Fitting a nanobody to a bacterial carrier domain

The site on this bacterial carrier domain-containing protein is largely helical and mixes greasy side chains with acidic ones. A binder must cover the former without burying the latter unpaired. All structures and outcomes here are model predictions, not binding measurements.

Target: MRWATLTSRSGDGSLTAIRLEPEAIAKALATFINATIMARGHPVQPDDDLELAGLDSMALLKILLFIEAEYGFWMPDEDLVEGNIRTARALARYVSGRRSEP

Starting nanobody: EVQLVESGGGLVQPGGSLRLSCAASGVTFFVLGMGWFRQAPGKGREFVATHERGFFGLRTNYADSVKGRFTISRDNAGNSVYLQMNSLRAEDTAVYYCLFEGFSPRDVDETVEYWGQGTQVTVSS

Numbering runs sequentially along each chain, not by an antibody scheme. Replacements are always in the binder, and each candidate is built on and compared with the running best.

The starting design has no reliable pose, so F56 in CDR2 and P105 in CDR3 have no assignable contacts. Is F56→Y/P105→L a gain, a loss or neutral?

Prediction: A large gain, and the pair becomes the running best. Y56 hydrogen-bonds to target D49, packs against D49, E51, E82, I85 and R86, and bonds to E51 through its backbone. L105 grazes target L61 and W74. Tyrosine plausibly suits this partly polar patch, but the replacements share the credit.

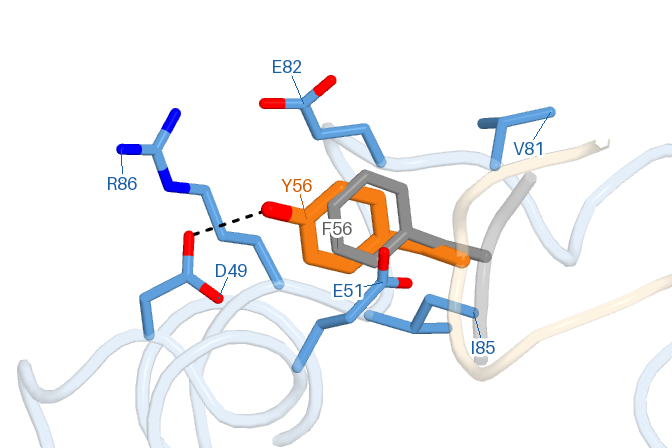
F56→Y beside target D49, E51, I85 and R86, with the old side chain gray, the new orange and target residues blue. Here and below, any dashes link polar atoms that lie close in one sampled model; the text follows the consensus of the predictions, so the two can differ.

F103 in CDR3 rests on target S57, M58 and L61. What consequence does F103→Y have?

Prediction: Essentially none, so F103 stays. Tyrosine keeps the packing and adds a hydrogen bond to target S57, which may only repay the cost of taking its hydroxyl out of water.

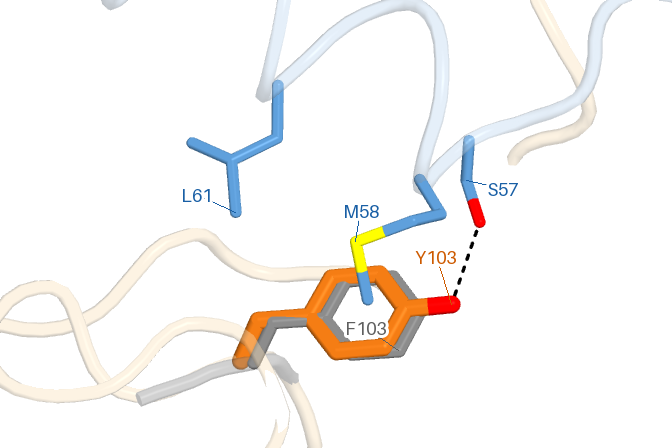
F103→Y beside target S57, M58 and L61.

Y56 bonds to target D49 and E51 and covers their neighbors. Should Y56→M go into affinity maturation?

Prediction: No; it seems to undermine binding. Methionine retains most of the packing but loses D49 and its backbone bond to E51. Binder G54 and G57 also lose backbone bonds, suggesting that tyrosine helps seat the whole loop.

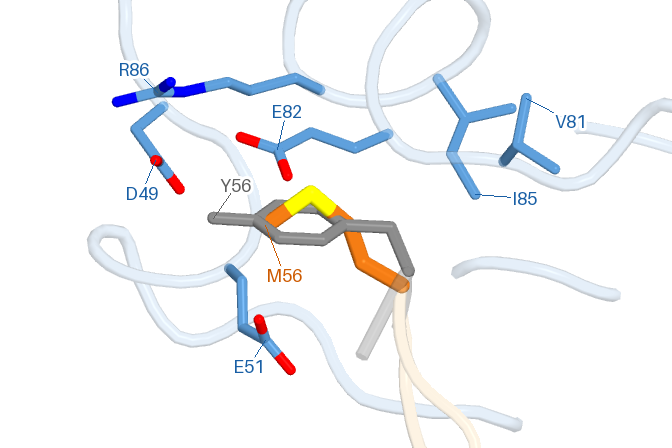
Y56→M beside target D49, E51, I85 and R86.

R53 in CDR2 hydrogen-bonds to the backbone of target L80, while V108 in CDR3 lies against target M58 and L61. True or false: R53→V/V108→N binds about as well as the running best?

Prediction: False; it fares far worse, with no dependable pose. Removing a hydrogen-bond donor or putting an amide against greasy residues could each be responsible.

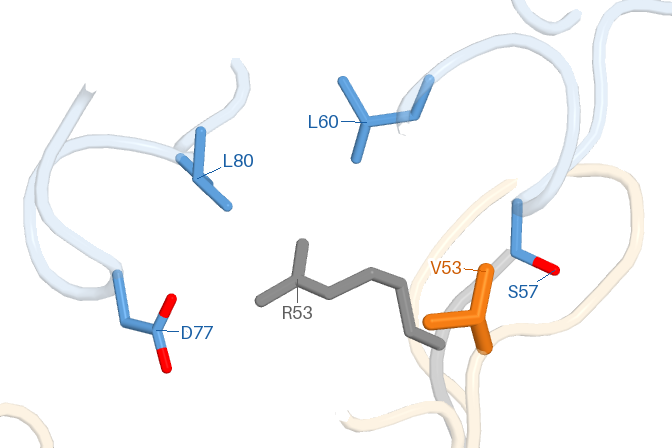
R53→V, overlaid on the earlier pose, near target D77 and L80.

F55 in CDR2 nestles among target L50, E51, L55, L60, I63 and I85, its backbone bonded to E51. What is the effect of F55→R?

Prediction: Negative, and strongly so. The model finds no convincing pose, probably because this mostly hydrophobic pocket accommodates a charge poorly.

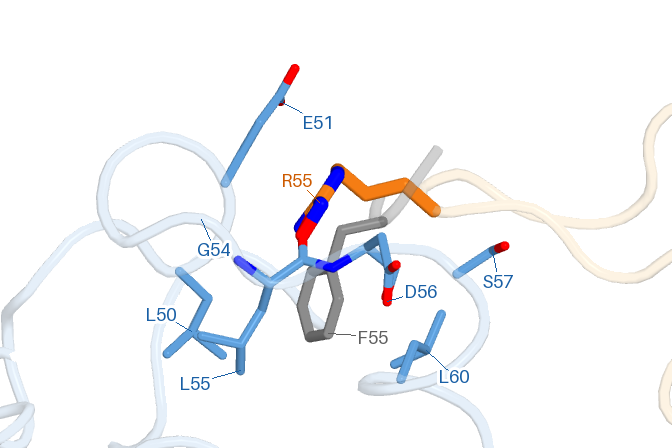
F55→R near target L50, E51, L55 and L60.

With phenylalanine filling that same pocket, is F55→M a gain, a loss or neutral?

Prediction: A loss. Methionine reaches most of the lining but misses target I85 and the backbone bond to E51, and binder G54 loses its bond to target S57. Greasiness alone seems insufficient without the ring's shape.

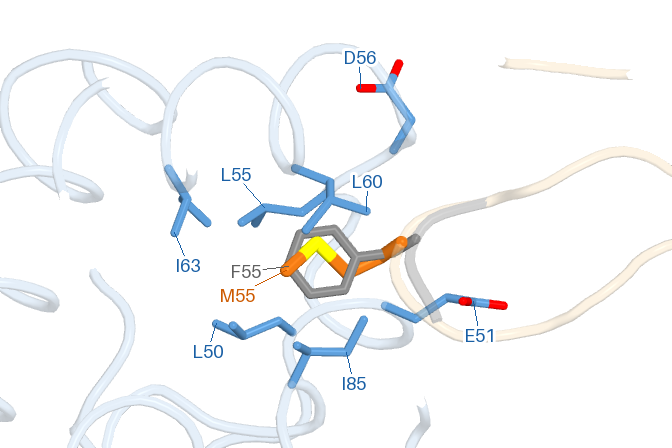
F55→M among target L50, L55, L60, I63 and I85.

Y56 spans the target surface from D49 to R86. What does Y56→L do to binding?

Prediction: Binding weakens. Leucine contacts only target E51, I85 and R86 and makes no hydrogen bond, while binder R53, G54 and F55 each lose one. Like methionine, it appears unable to hold the loop in place.

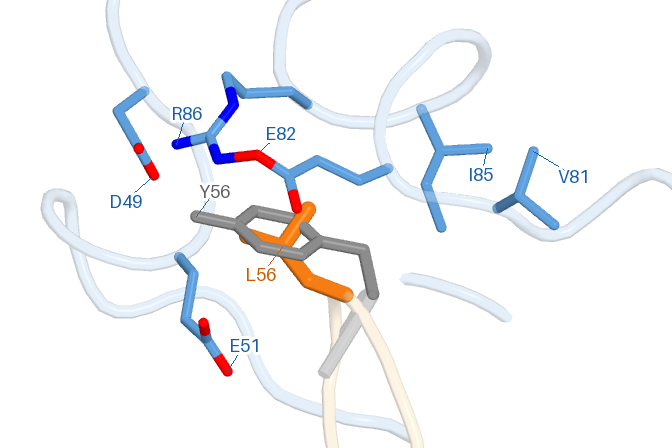
Y56→L beside target D49, E51, E82 and I85.

R53 bonds to target L80, and F55 occupies the hydrophobic pocket. Should R53→Y/F55→W go forward?

Prediction: No; it seems to damage binding severely, leaving no trustworthy pose. Two bulky rings may crowd the loop, or the missing arginine may matter most.

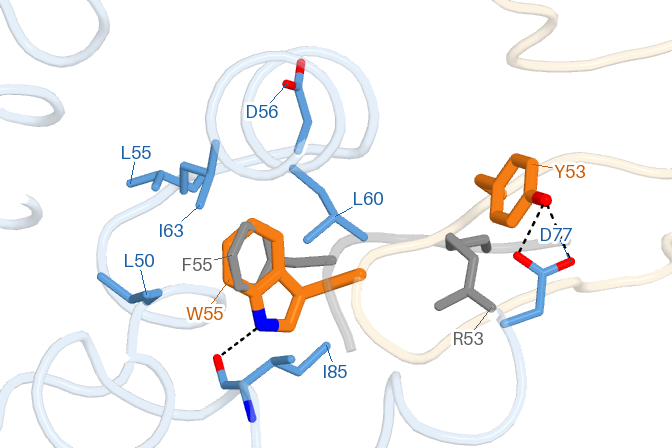
R53→Y/F55→W near target L50, L60, D77 and I85.

F30 in CDR1 lies on target L60, L61 and L64. True or false: F30→Y leaves binding about equal?

Prediction: False; it is much worse. Tyrosine contacts target L61 and W74 instead, and binder G54, F55 and Y56 lose backbone bonds. The hydroxyl probably fits poorly among leucines, shifting the binder.

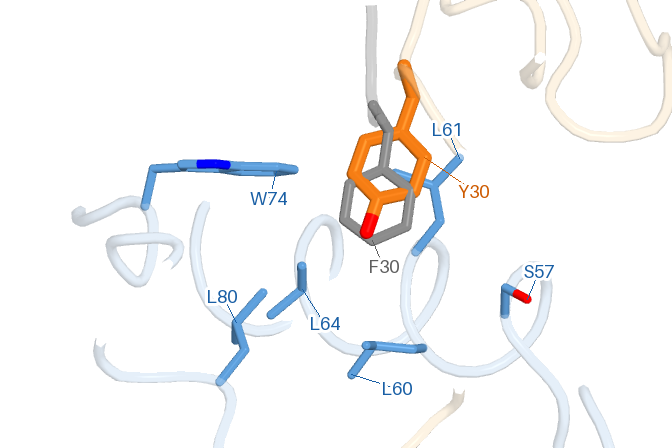
F30→Y near target L60, L61, L64 and W74.

F30 covers those leucines, whereas L105 only brushes target L61 and W74. What is the effect of F30→Y/L105→G?

Prediction: Negative, though less so than F30→Y alone. Y30 touches target L61 and bonds to the backbone of target S57, and G105 makes no lasting contact. Binder F29 picks up target L61 and W74, but R53, G54 and F55 lose hydrogen bonds. Glycine may allow a partly compensating rearrangement.

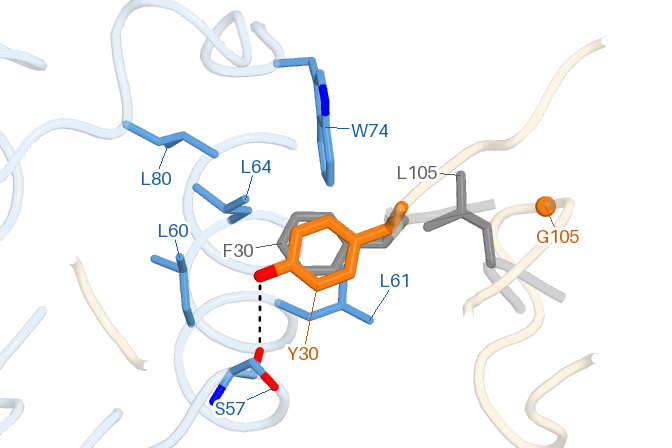
F30→Y/L105→G near target S57, L61 and W74.

Given the phenyl ring's contacts with target L60, L61 and L64, is F30→L a gain, a loss or neutral?

Prediction: A large loss. Leucine keeps L61 and L64 but not L60, and binder V108 slips off target L61. The patch seems to need phenylalanine's reach as well as its nonpolar character.

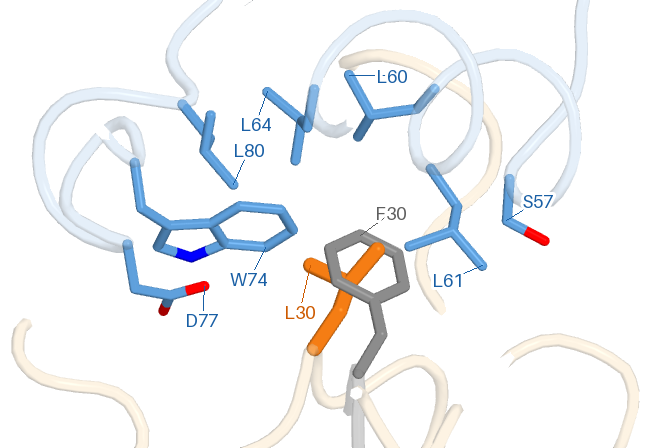
F30→L near target L60, L61 and L64.

G57 in CDR2 bonds to target E51 through its backbone. What consequence does G57→S have?

Prediction: Binding strengthens, making this the running best. Serine keeps that bond and adds another from its side chain, likely satisfying the carboxylate more fully. Binder R53 also gains a salt bridge to target D77.

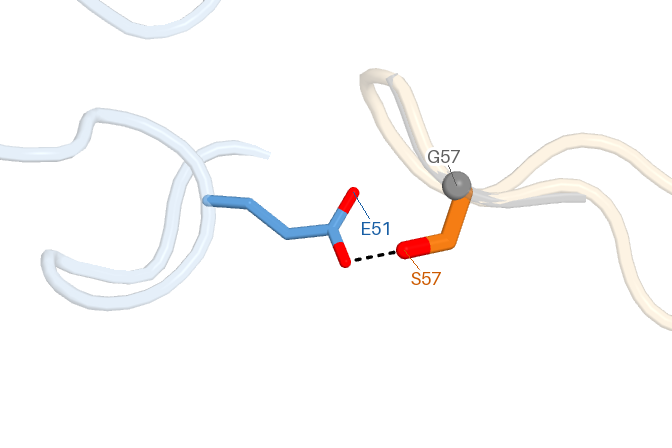
G57→S beside target E51.

L32 in CDR1 makes only glancing contact with target S57. Should L32→I go into affinity maturation?

Prediction: Yes; it seems to boost binding and joins the running best. Isoleucine packs against target S57, perhaps because branching nearer the backbone fills the gap better.

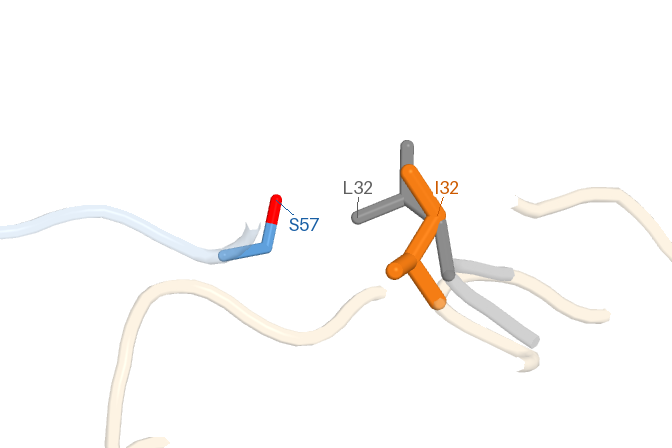
L32→I beside target S57.

R53 now pairs with target D77, and both packs against L80 and bonds to its backbone. True or false: R53→G binds about equally?

Prediction: False; it binds far worse. Glycine merely skims target S57. Binder G54 loses its backbone bond, and framework R74 loses its own salt bridge to target D77, so R53 probably supports a wider network.

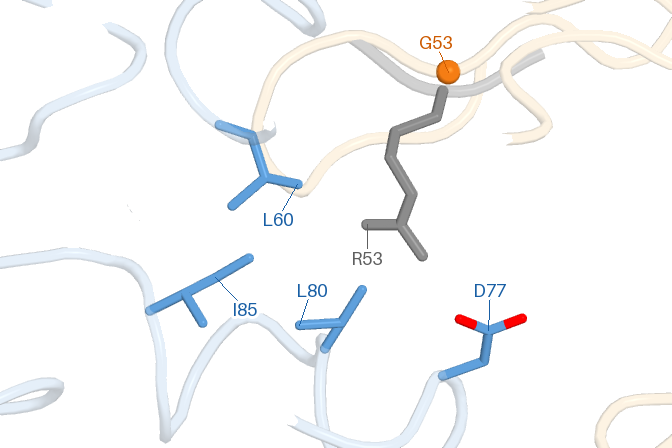
R53→G near target L60, D77 and L80.

R53 holds target D77 and L80, while F55 fills its pocket. What is the effect of R53→K/F55→Y?

Prediction: Negative. Y55 keeps the pocket contacts, adds target D56 and bonds to the backbone of target I85. K53 only brushes target S57, L60 and L80, and both salt bridges to D77 vanish, as does binder G54's bond. Charge alone may not replace arginine's forked tip, though either replacement could contribute.

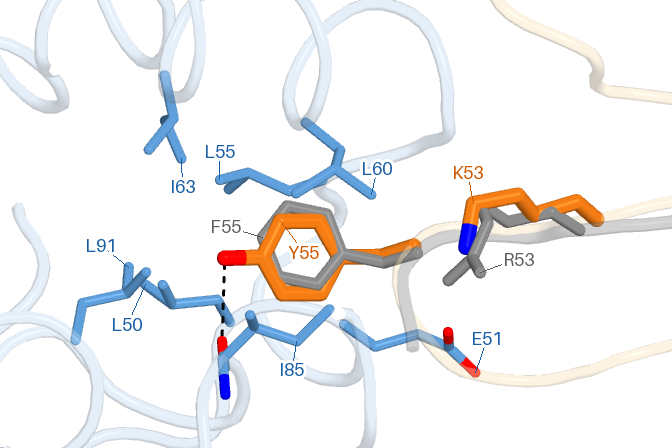
R53→K/F55→Y near target L50, L60, I63 and I85.

F55 sits in the pocket, and F103 covers target S57, M58 and L61. Is F55→W/F103→N a gain, a loss or neutral?

Prediction: A loss. W55 fits, adding target A59 and a bond to the backbone of I85, but N103 scarcely reaches target M58 and L61. Binder F30 loses contact with target L80, and G54 loses its bond. Thinner CDR3 packing or a loop displaced by tryptophan could explain it.

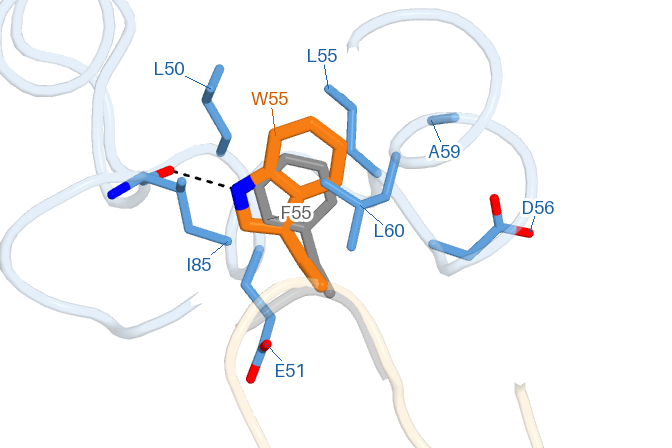
F55→W among target L50, L55, A59, L60 and I85.

Y56 bonds to target D49 and lies across E51, E82, I85 and R86. What does Y56→G do to binding?

Prediction: Binding becomes much weaker. Only the backbone bond to target E51 survives at this position, and binder G54 again loses its bond. Glycine offers no side chain for packing and probably loosens the loop.

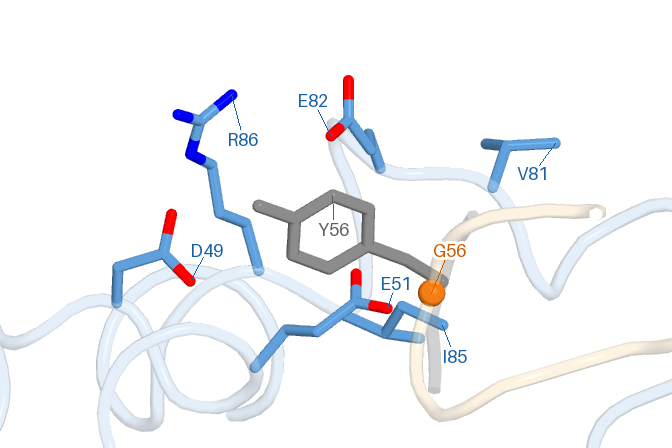
Y56→G near target D49, E51, I85 and R86.

The best design overall carries L32→I/F56→Y/G57→S/P105→L. It has a confidently modelled interface and is predicted to bind far better than the start.

Final nanobody: EVQLVESGGGLVQPGGSLRLSCAASGVTFFVIGMGWFRQAPGKGREFVATHERGFYSLRTNYADSVKGRFTISRDNAGNSVYLQMNSLRAEDTAVYYCLFEGFSLRDVDETVEYWGQGTQVTVSS

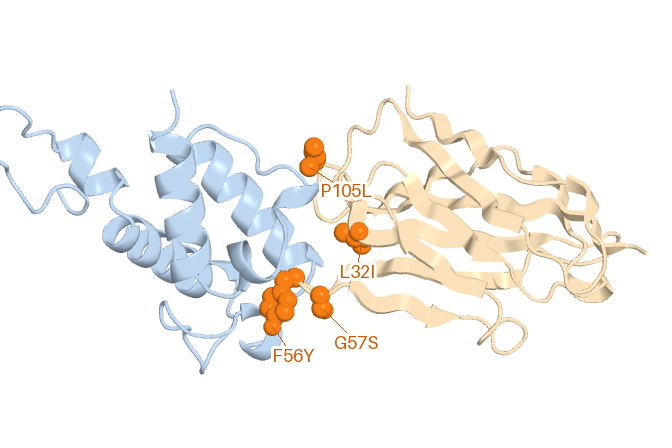
The final complex, with the target pale blue, the binder pale orange and the changed side chains as orange spheres.

The predictions favor an interface centered on CDR2: arginine at binder position 53 for target D77 and L80, phenylalanine at 55 for the hydrophobic pocket, tyrosine at 56 for the patch around D49, and serine at 57 for E51. In CDR1, they favor phenylalanine at 30 on the target's leucines and isoleucine at 32 against target S57. In CDR3, either phenylalanine or tyrosine serves at 103, with L105 and V108 supplying further nonpolar contact.

They disfavor charge at 55, a ring hydroxyl at 30, removing R53, and trading the rings at 30, 55 or 56 for smaller or more flexible side chains. Many weaker candidates also lose the backbone bond between binder G54 and target S57, so an added contact seems most useful when it leaves CDR2 seated.